# Mutating a minibinder against shikimate kinase

Our target is shikimate kinase from Bacillota.

Target sequence: MKNNISLIGMPGAGKSTIGVMLAKRIGRPFIDTDLIIQENQGMLLEEIIEKVGTENFLNIEQDTIMKINTENHIIATGGSVVYRQAAMEKLLSVGDVMYLKLDYEEIESRLGDIKQRGVVIEGNKTLKDLYDERTVLYEKYANIIIDCSGKTPEAIMDEICEKLK

Starting binder sequence: MTEDEAVDLFAERYGDRPGSRKMVRIALDLFDLFEDITDEDALEFFRHSPMTGLSEDELRDIVAFVREQRQ

Predicted structure:
Amino acid sequence: MKNNISLIGMPGAGKSTIGVMLAKRIGRPFIDTDLIIQENQGMLLEEIIEKVGTENFLNIEQDTIMKINTENHIIATGGSVVYRQAAMEKLLSVGDVMYLKLDYEEIESRLGDIKQRGVVIEGNKTLKDLYDERTVLYEKYANIIIDCSGKTPEAIMDEICEKLK
Amino acid sequence: MTEDEAVDLFAERYGDRPGSRKMVRIALDLFDLFEDITDEDALEFFRHSPMTGLSEDELRDIVAFVREQRQ
């Protein structure tokens, strides 16, 4: 068993920050799939999406996930990974999938320029539309859900560690 | 200064490498969460969780920049 811990959730949920903290707390290495995508493409996520479009970006993201061969890693993922069933099945096959859940209001307050962050959003959809759509998918795929709303990062860390026992 | 403004300013001063934006955001979060964090403590988070493509010098630049913005 590969025993990875993959973090999913909305952009702004703190996946990378929580991931870095968790990795240090439990002594595991950390990777961030958005950074791997950017390094492989040589450009920012926003630039990739502009160049190849949403569907092709999701294919690139899926391909990156399918090539993961780590063990005992904390894996921070992009917020759009849940749009590809094969990617989610891969993550579940190699470890736990943990949804870092935040209320919409907290997500909204944390997000600034969603394009600069490489958030995949199409057409005239609002951030609320994206949140409502993606929450269904995060809850579908996660085998562990952490409600982060209103909690300190230390409280979140304690809860994560308790759930991993 | 907002988190997005800080990220843009770092990119203007030090160059816009793909990994550096996310690392600036993480560093800002760490300095907010740990009131008395030292630069070495922040670097230790990054060394324990190596990010693709960033050198030790680049990580030091990020930490120093974030410290400066908080003063």

Every structure and binding effect we discuss is computed, and none is measured.

## Candidate 1: D4E + I26V + G53N

We begin with D4E + I26V + G53N, which is predicted to weaken binding. In binder helix 1, Asp4 forms a salt bridge with target Arg117 and hydrogen-bonds to the backbone of target Asp113. The longer Glu4 keeps the charge but neither interaction, and binder Asp8 loses its hydrogen bond to target Gln116.

These losses plausibly outweigh the new contacts from Val26 to target Thr17 and from loop residue Asn53 to target Glu39, though we cannot separate the mutations. The starting design remains our reference, the best so far.

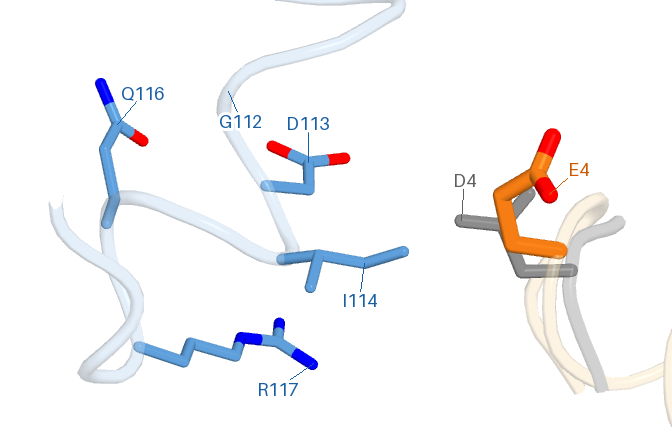
D4E near target Asp113, Gln116 and Arg117, with the old side chain gray, the new one orange and target residues blue. Dashes in these pictures mark polar contacts in a single prediction; a bond that most other predictions lack is treated as absent in the text.

## Candidate 2: G19A + S49A + M51F

G19A + S49A + M51F is expected to enhance affinity. In a binder loop, Met51 rests against target Phe30 and Leu35; Phe51 keeps both and also reaches Ile31 and Asp32. Ala49, in helix 3, meets target Phe30 as serine does, while Ala19, in helix 2, only grazes target Leu35.

Nearby, binder His48 trades its hydrogen bond to target Ala23 for a backbone bond with Phe30. A broad ring and a less polar neighbor may suit this greasy patch, but the credit belongs to the whole set, which becomes the reference.

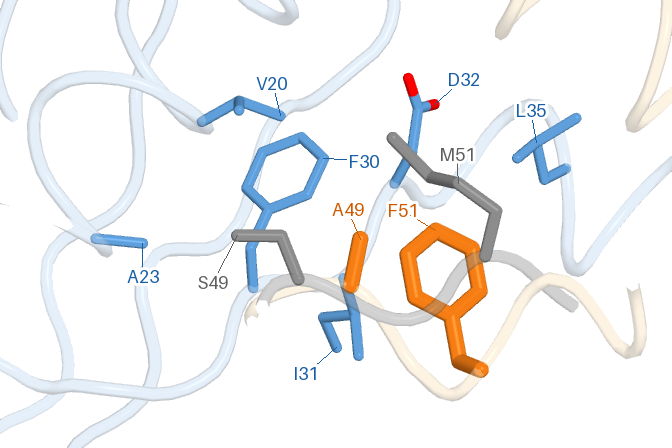
M51F and S49A with target Phe30, Ile31, Asp32 and Leu35.

## Candidate 3: I26L

I26L is predicted to be strongly deleterious. Binder Ile26, in helix 2, lies against target Ser16 and Val20. Leucine meets Ser16 and Thr17 instead, and binder Arg25 loses its hydrogen bond to target Gln116. Leucine and isoleucine differ only in where they branch, so we infer that this site is sensitive to shape. We keep isoleucine.

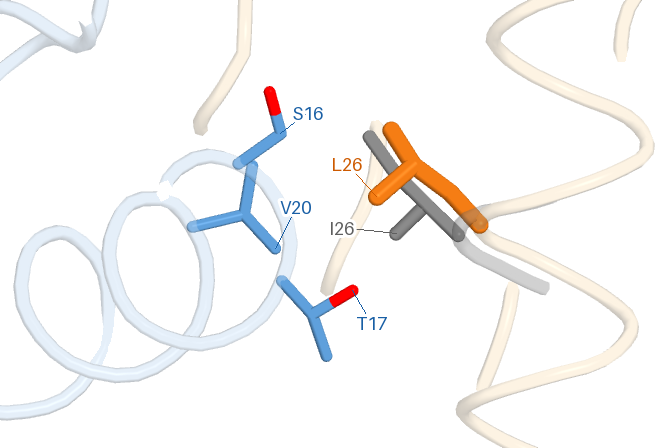
I26L beside target Ser16, Thr17 and Val20.

## Candidate 4: K22P + L30Q

With K22P + L30Q, both in helix 2, binding is predicted to weaken sharply. In the reference, Lys22 hydrogen-bonds to target Ser16, pairs with Asp32 and leans on Leu35, while binder Leu30 covers target Met21.

The candidate cannot be placed reliably on the target, so we reason from chemistry. Proline removes the positive charge and tends to disrupt helices, and glutamine makes a nonpolar contact polar. Either could be responsible, and neither is kept.

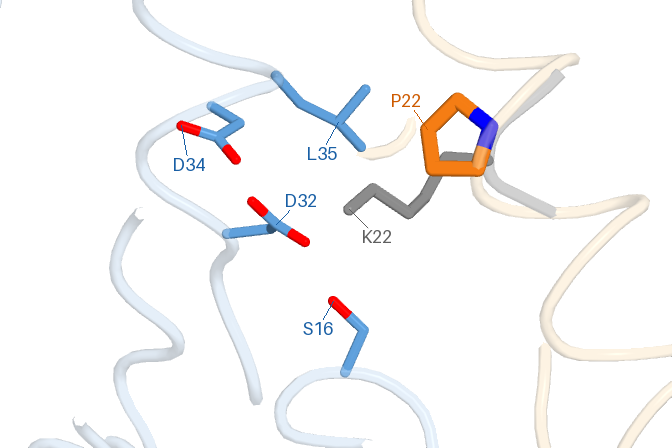
K22P, overlaid on the reference pose, near target Ser16, Asp32, Asp34 and Leu35.

## Candidate 5: I26K

I26K is expected to reduce affinity greatly. No dependable bound arrangement emerges to show what replaces isoleucine's packing against target Ser16 and Val20. Burying a charge is costly, and a long, flexible lysine probably fills this space poorly. The reference stands.

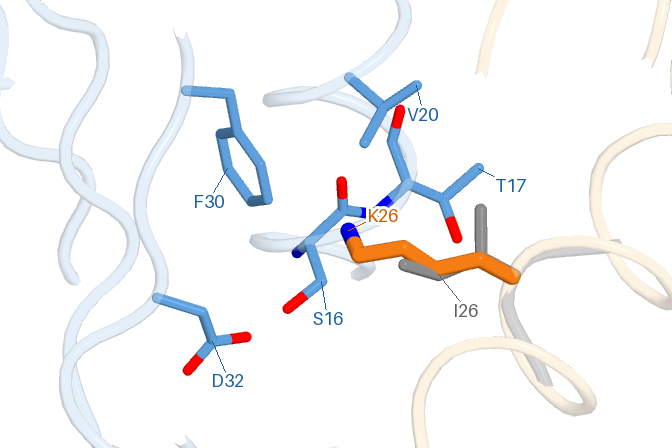
I26K, superimposed on the reference pose, among target Ser16, Thr17, Val20, Phe30 and Asp32.

## Candidate 6: I26S

At the same position, I26S is predicted to be highly deleterious. Again the binder's placement is uncertain. Serine is small and polar, and presumably cannot supply the nonpolar bulk that isoleucine sets against target Ser16 and Val20. Ile26 stays.

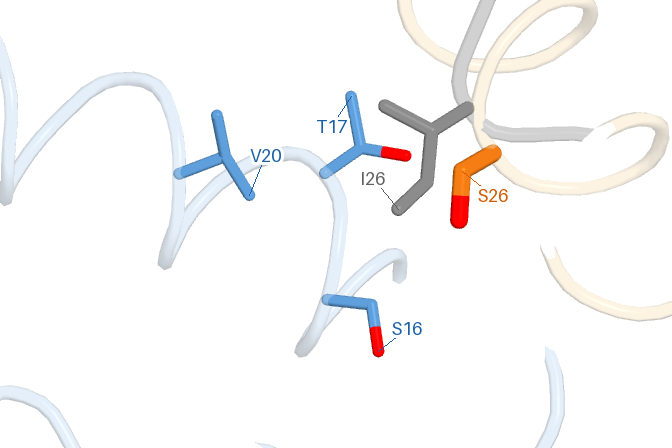
I26S with target Ser16, Thr17 and Val20.

## Candidate 7: A19V

A19V, early in helix 2, is predicted to be neutral. Valine turns alanine's glancing touch on target Leu35 into real packing. Meanwhile, binder His48 loses its packing against target Ala23 and its backbone bond with Phe30, and binder Phe51 leaves target Ile31. The gain and losses may roughly cancel, and the reference keeps alanine.

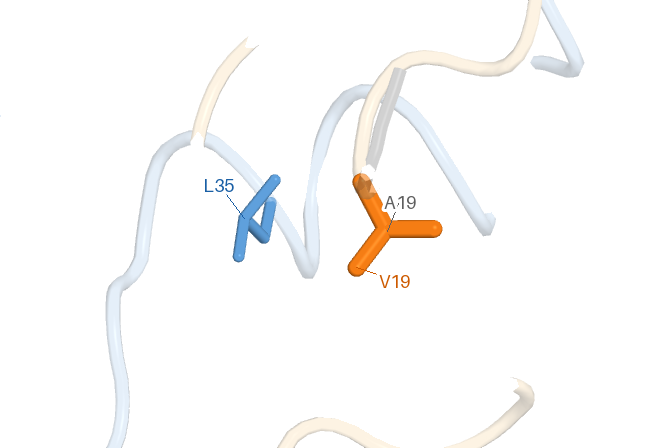
A19V next to target Leu35.

## Candidate 8: R21G + L33G

R21G + L33G is predicted to weaken binding substantially. These helix 2 residues hold separate patches: Arg21 lies on target Leu44, and Leu33 on target Pro153. With glycines, the first contact disappears and the second becomes marginal. Binder Pro18 also slips off target Leu44.

Some contacts are gained, including a salt bridge from binder Lys22 to target Asp34, but lost packing and a floppier helix likely matter more. We drop both mutations.

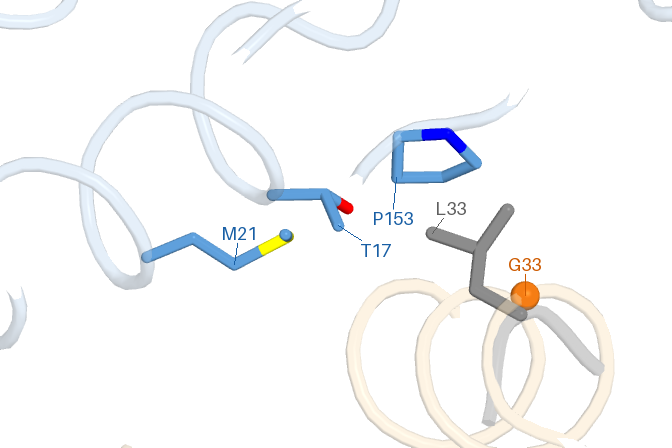
L33G near target Thr17, Met21 and Pro153.

## Candidate 9: F45L

In helix 3, F45L is predicted to be beneficial. Leucine touches the same target residues as phenylalanine: Val20, Met21 and Lys24. Elsewhere, binder Leu30 gains target Thr17 and binder Phe34 gains target Pro153, although the backbone bond to target Phe30 and the contact with Ile31 go. Perhaps the smaller side chain lets the neighboring helix settle more closely. This is our new reference.

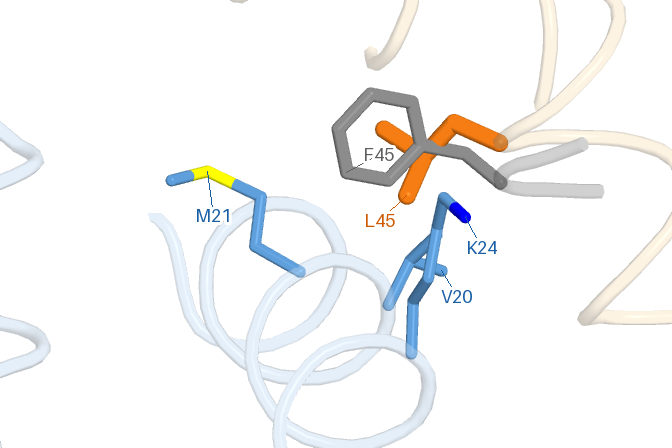
F45L against target Val20, Met21 and Lys24.

## Candidate 10: K22R

K22R is expected to reduce affinity markedly. Yet arginine preserves lysine's hydrogen bond to target Ser16 and its salt bridge with Asp32, and adds a bridge to Asp34 and packing against Leu35. The contacts do not explain the result, a reminder that extra interactions need not improve a design. We retain Lys22.

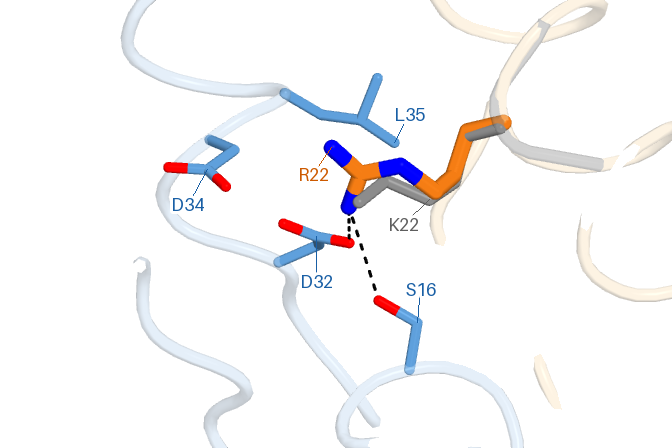
K22R among target Ser16, Asp32, Asp34 and Leu35.

## Candidate 11: I26L + F51A + T52S

The combination I26L + F51A + T52S is predicted to be severely deleterious, and it yields no trustworthy complex. Alanine removes the ring that covers target Phe30, Asp32 and Leu35, while serine trims a methyl group from loop residue Thr52, which also touches target Leu35. Stripping this patch probably hurts, but I26L alone already fares badly in candidate 3, so we cannot apportion the loss. None is carried forward.

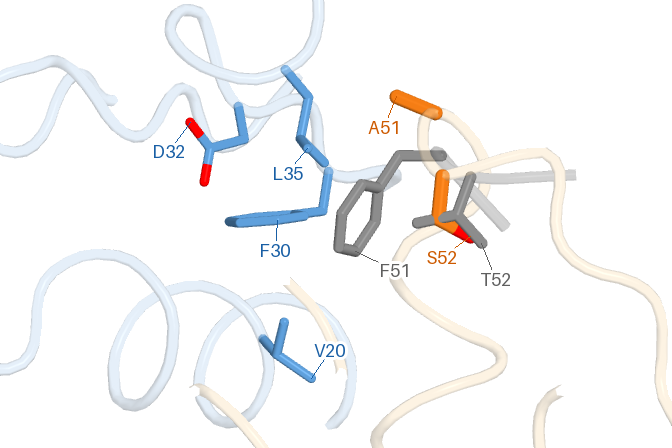
F51A and T52S with target Val20, Phe30, Asp32 and Leu35.

## Candidate 12: R21H

R21H is predicted to weaken binding considerably. Histidine still meets target Leu44, and new polar contacts link binder Pro18 to target Gln38 and binder Lys22 to target Asp34. Nothing here accounts for the drop, though arginine's length or charge may matter. The reference keeps Arg21.

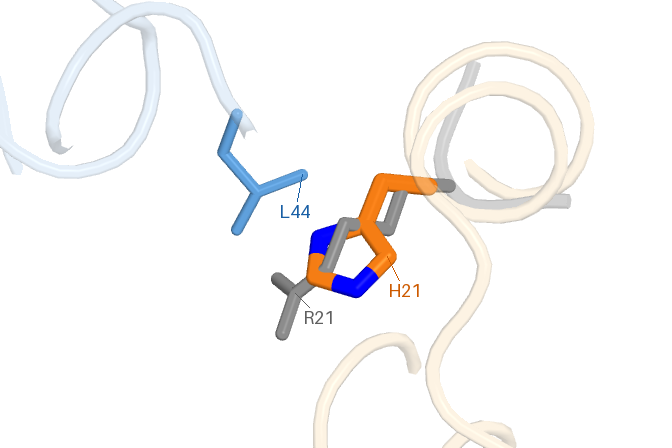
R21H beside target Leu44.

## Candidate 13: I26E

For I26E, we expect a steep reduction in affinity. In the current reference, isoleucine nestles against target Ser16 and Thr17; with glutamate, no convincing binding mode appears. Both signs of charge now fare poorly here, as do serine and leucine, suggesting a need for nonpolar character and a particular shape together. Ile26 remains.

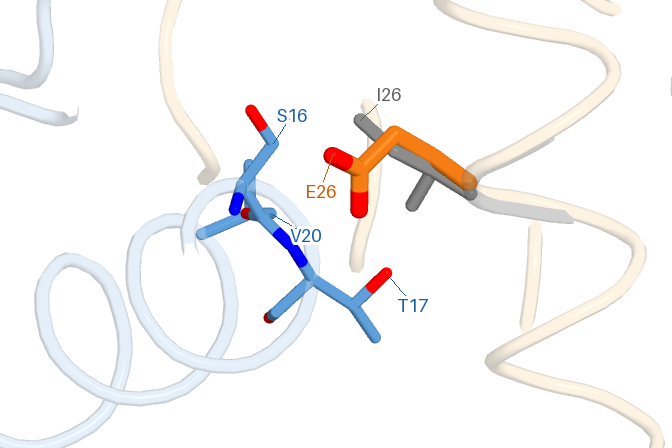
I26E, placed on the reference pose, near target Ser16, Thr17 and Val20.

## Candidate 14: P50G

P50G, in the loop after helix 3, is predicted to strengthen binding. Neither proline nor glycine makes a lasting contact with the target. Binder Leu45 actually loses target Val20 and Met21, and binder Phe51 loses target Asp32, so the contacts leave the gain unexplained. Glycine's backbone freedom may let the loop relax. We carry Gly50 forward in the reference.

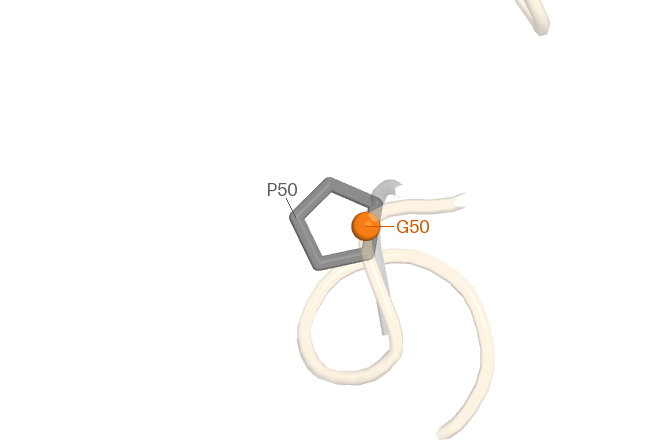
P50G, with no target residue near enough to be shown.

## Candidate 15: F51Q

Next door, F51Q is predicted to be strongly deleterious. Phenylalanine covers target Phe30 and Leu35, whereas glutamine leaves both and touches Ile31. Binder Ala49 picks up target Phe30, but that apparently does not compensate. A polar amide seems a poor substitute for a ring on this hydrophobic surface, and Phe51 stays.

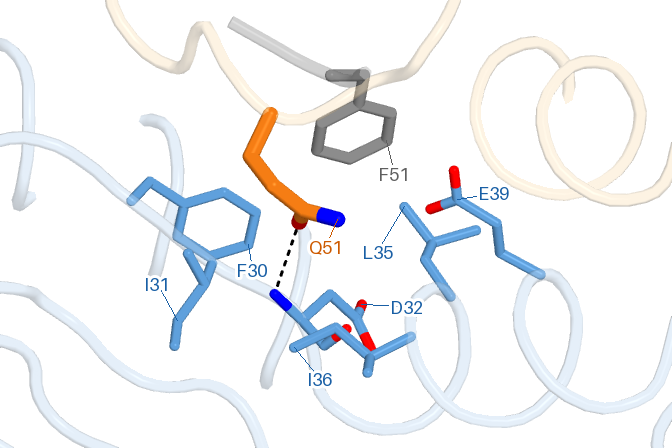
F51Q near target Phe30, Ile31, Asp32 and Leu35.

## Candidate 16: P18L

P18L is expected to reduce affinity. At the start of helix 2, proline sits against target Gln38 and Leu44; leucine keeps these and extends to Gly42 and Met43. The wider footprint offers no reason for a loss. Proline often suits a helix's first turn, so its rigidity may be worth more than the added reach. The reference is unchanged.

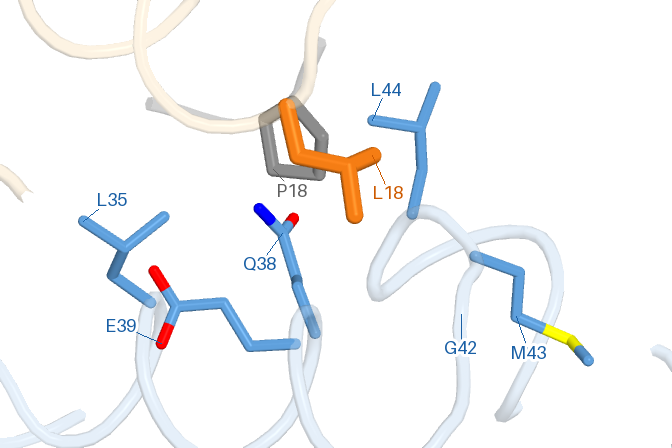
P18L with target Gln38, Gly42, Met43 and Leu44.

## Candidate 17: A19V + R70K

A19V + R70K is predicted to be beneficial. Where alanine only brushes target Leu35 and Glu39, valine packs against Leu35. Binder Leu45 and Phe51 both gain target Val20, and binder Ala49 gains target Phe30, while binder Glu44 eases off target Lys24. Position 70, in helix 4, has no persistent target contact with either side chain.

Recall that A19V alone is predicted to be neutral in an earlier reference. The difference could come from Lys70, or from Leu45 and Gly50 now being present. Both mutations enter the reference.

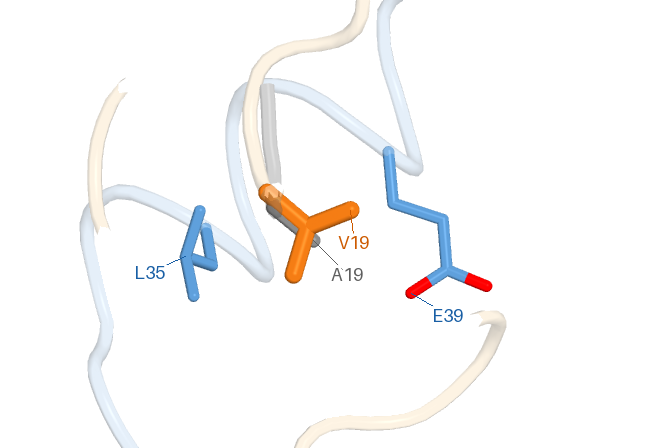
A19V beside target Leu35 and Glu39.

## Candidate 18: E44D + F46L

In helix 3, E44D + F46L is predicted to weaken binding. Asp44 forms a salt bridge with target Lys24, which Glu44 hardly reaches, and position 46 holds no stable target contact before or after. Packing shifts elsewhere: binder Leu45 gains target Met21, for example, but binder Lys22, His48 and Ala49 lose target Leu35, Gly27 and Phe30, respectively.

The new bridge may be worth little, or Leu46 may disturb the binder's own packing. We adopt neither mutation.

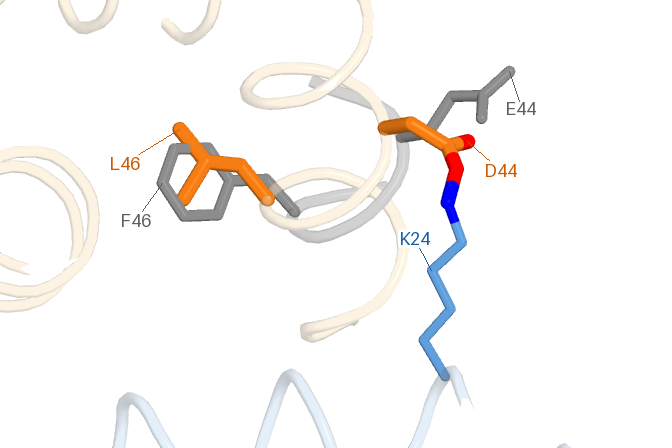
E44D and F46L with target Lys24.

## What this target wants from a binder

Our best design overall is candidate 17, which carries G19V + F45L + S49A + P50G + M51F + R70K relative to the start. It is predicted to bind far better than the starting design, and its interface is modelled with confidence.

Final binder sequence: MTEDEAVDLFAERYGDRPVSRKMVRIALDLFDLFEDITDEDALELFRHAGFTGLSEDELRDIVAFVREQKQ

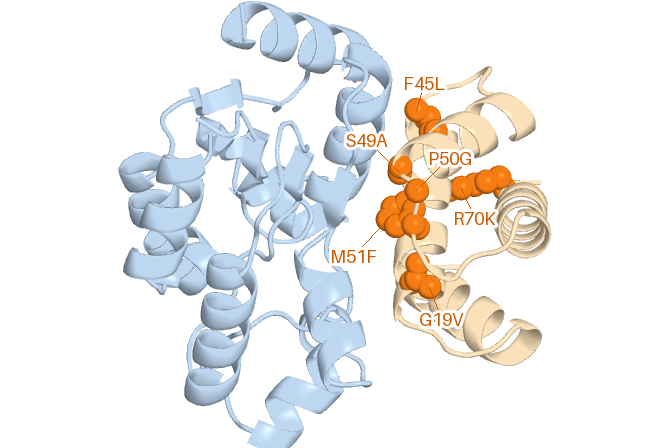
The whole final complex, with the target pale blue, the binder pale orange and side chains that differ from the start as orange spheres.

The predictions favor preserving the center of binder helix 2. That means branched, nonpolar Ile26 against target Ser16 and Thr17, Lys22 paired with target Asp32, and Pro18 and Arg21 against target Leu44. They also support keeping binder Leu30 and Leu33 on target Met21 and Pro153, and the short, acidic Asp4 by target Arg117, although that evidence comes from combined mutations.

Along target Val20, Phe30 and Leu35, they favor hydrophobic side chains of suitable size: leucine at binder position 45 and an aromatic ring at 51, with flexible glycine at 50. Binder Ala49 and Val19 fit this pattern, though neither is shown to help alone.

They disfavor polar or charged residues at binder position 26, loss of the ring at 51, and probably glycine or proline at the contact positions within helix 2, beyond its first turn. Even conservative swaps such as I26L and K22R carry large predicted penalties, and an added salt bridge is no assurance of a better design.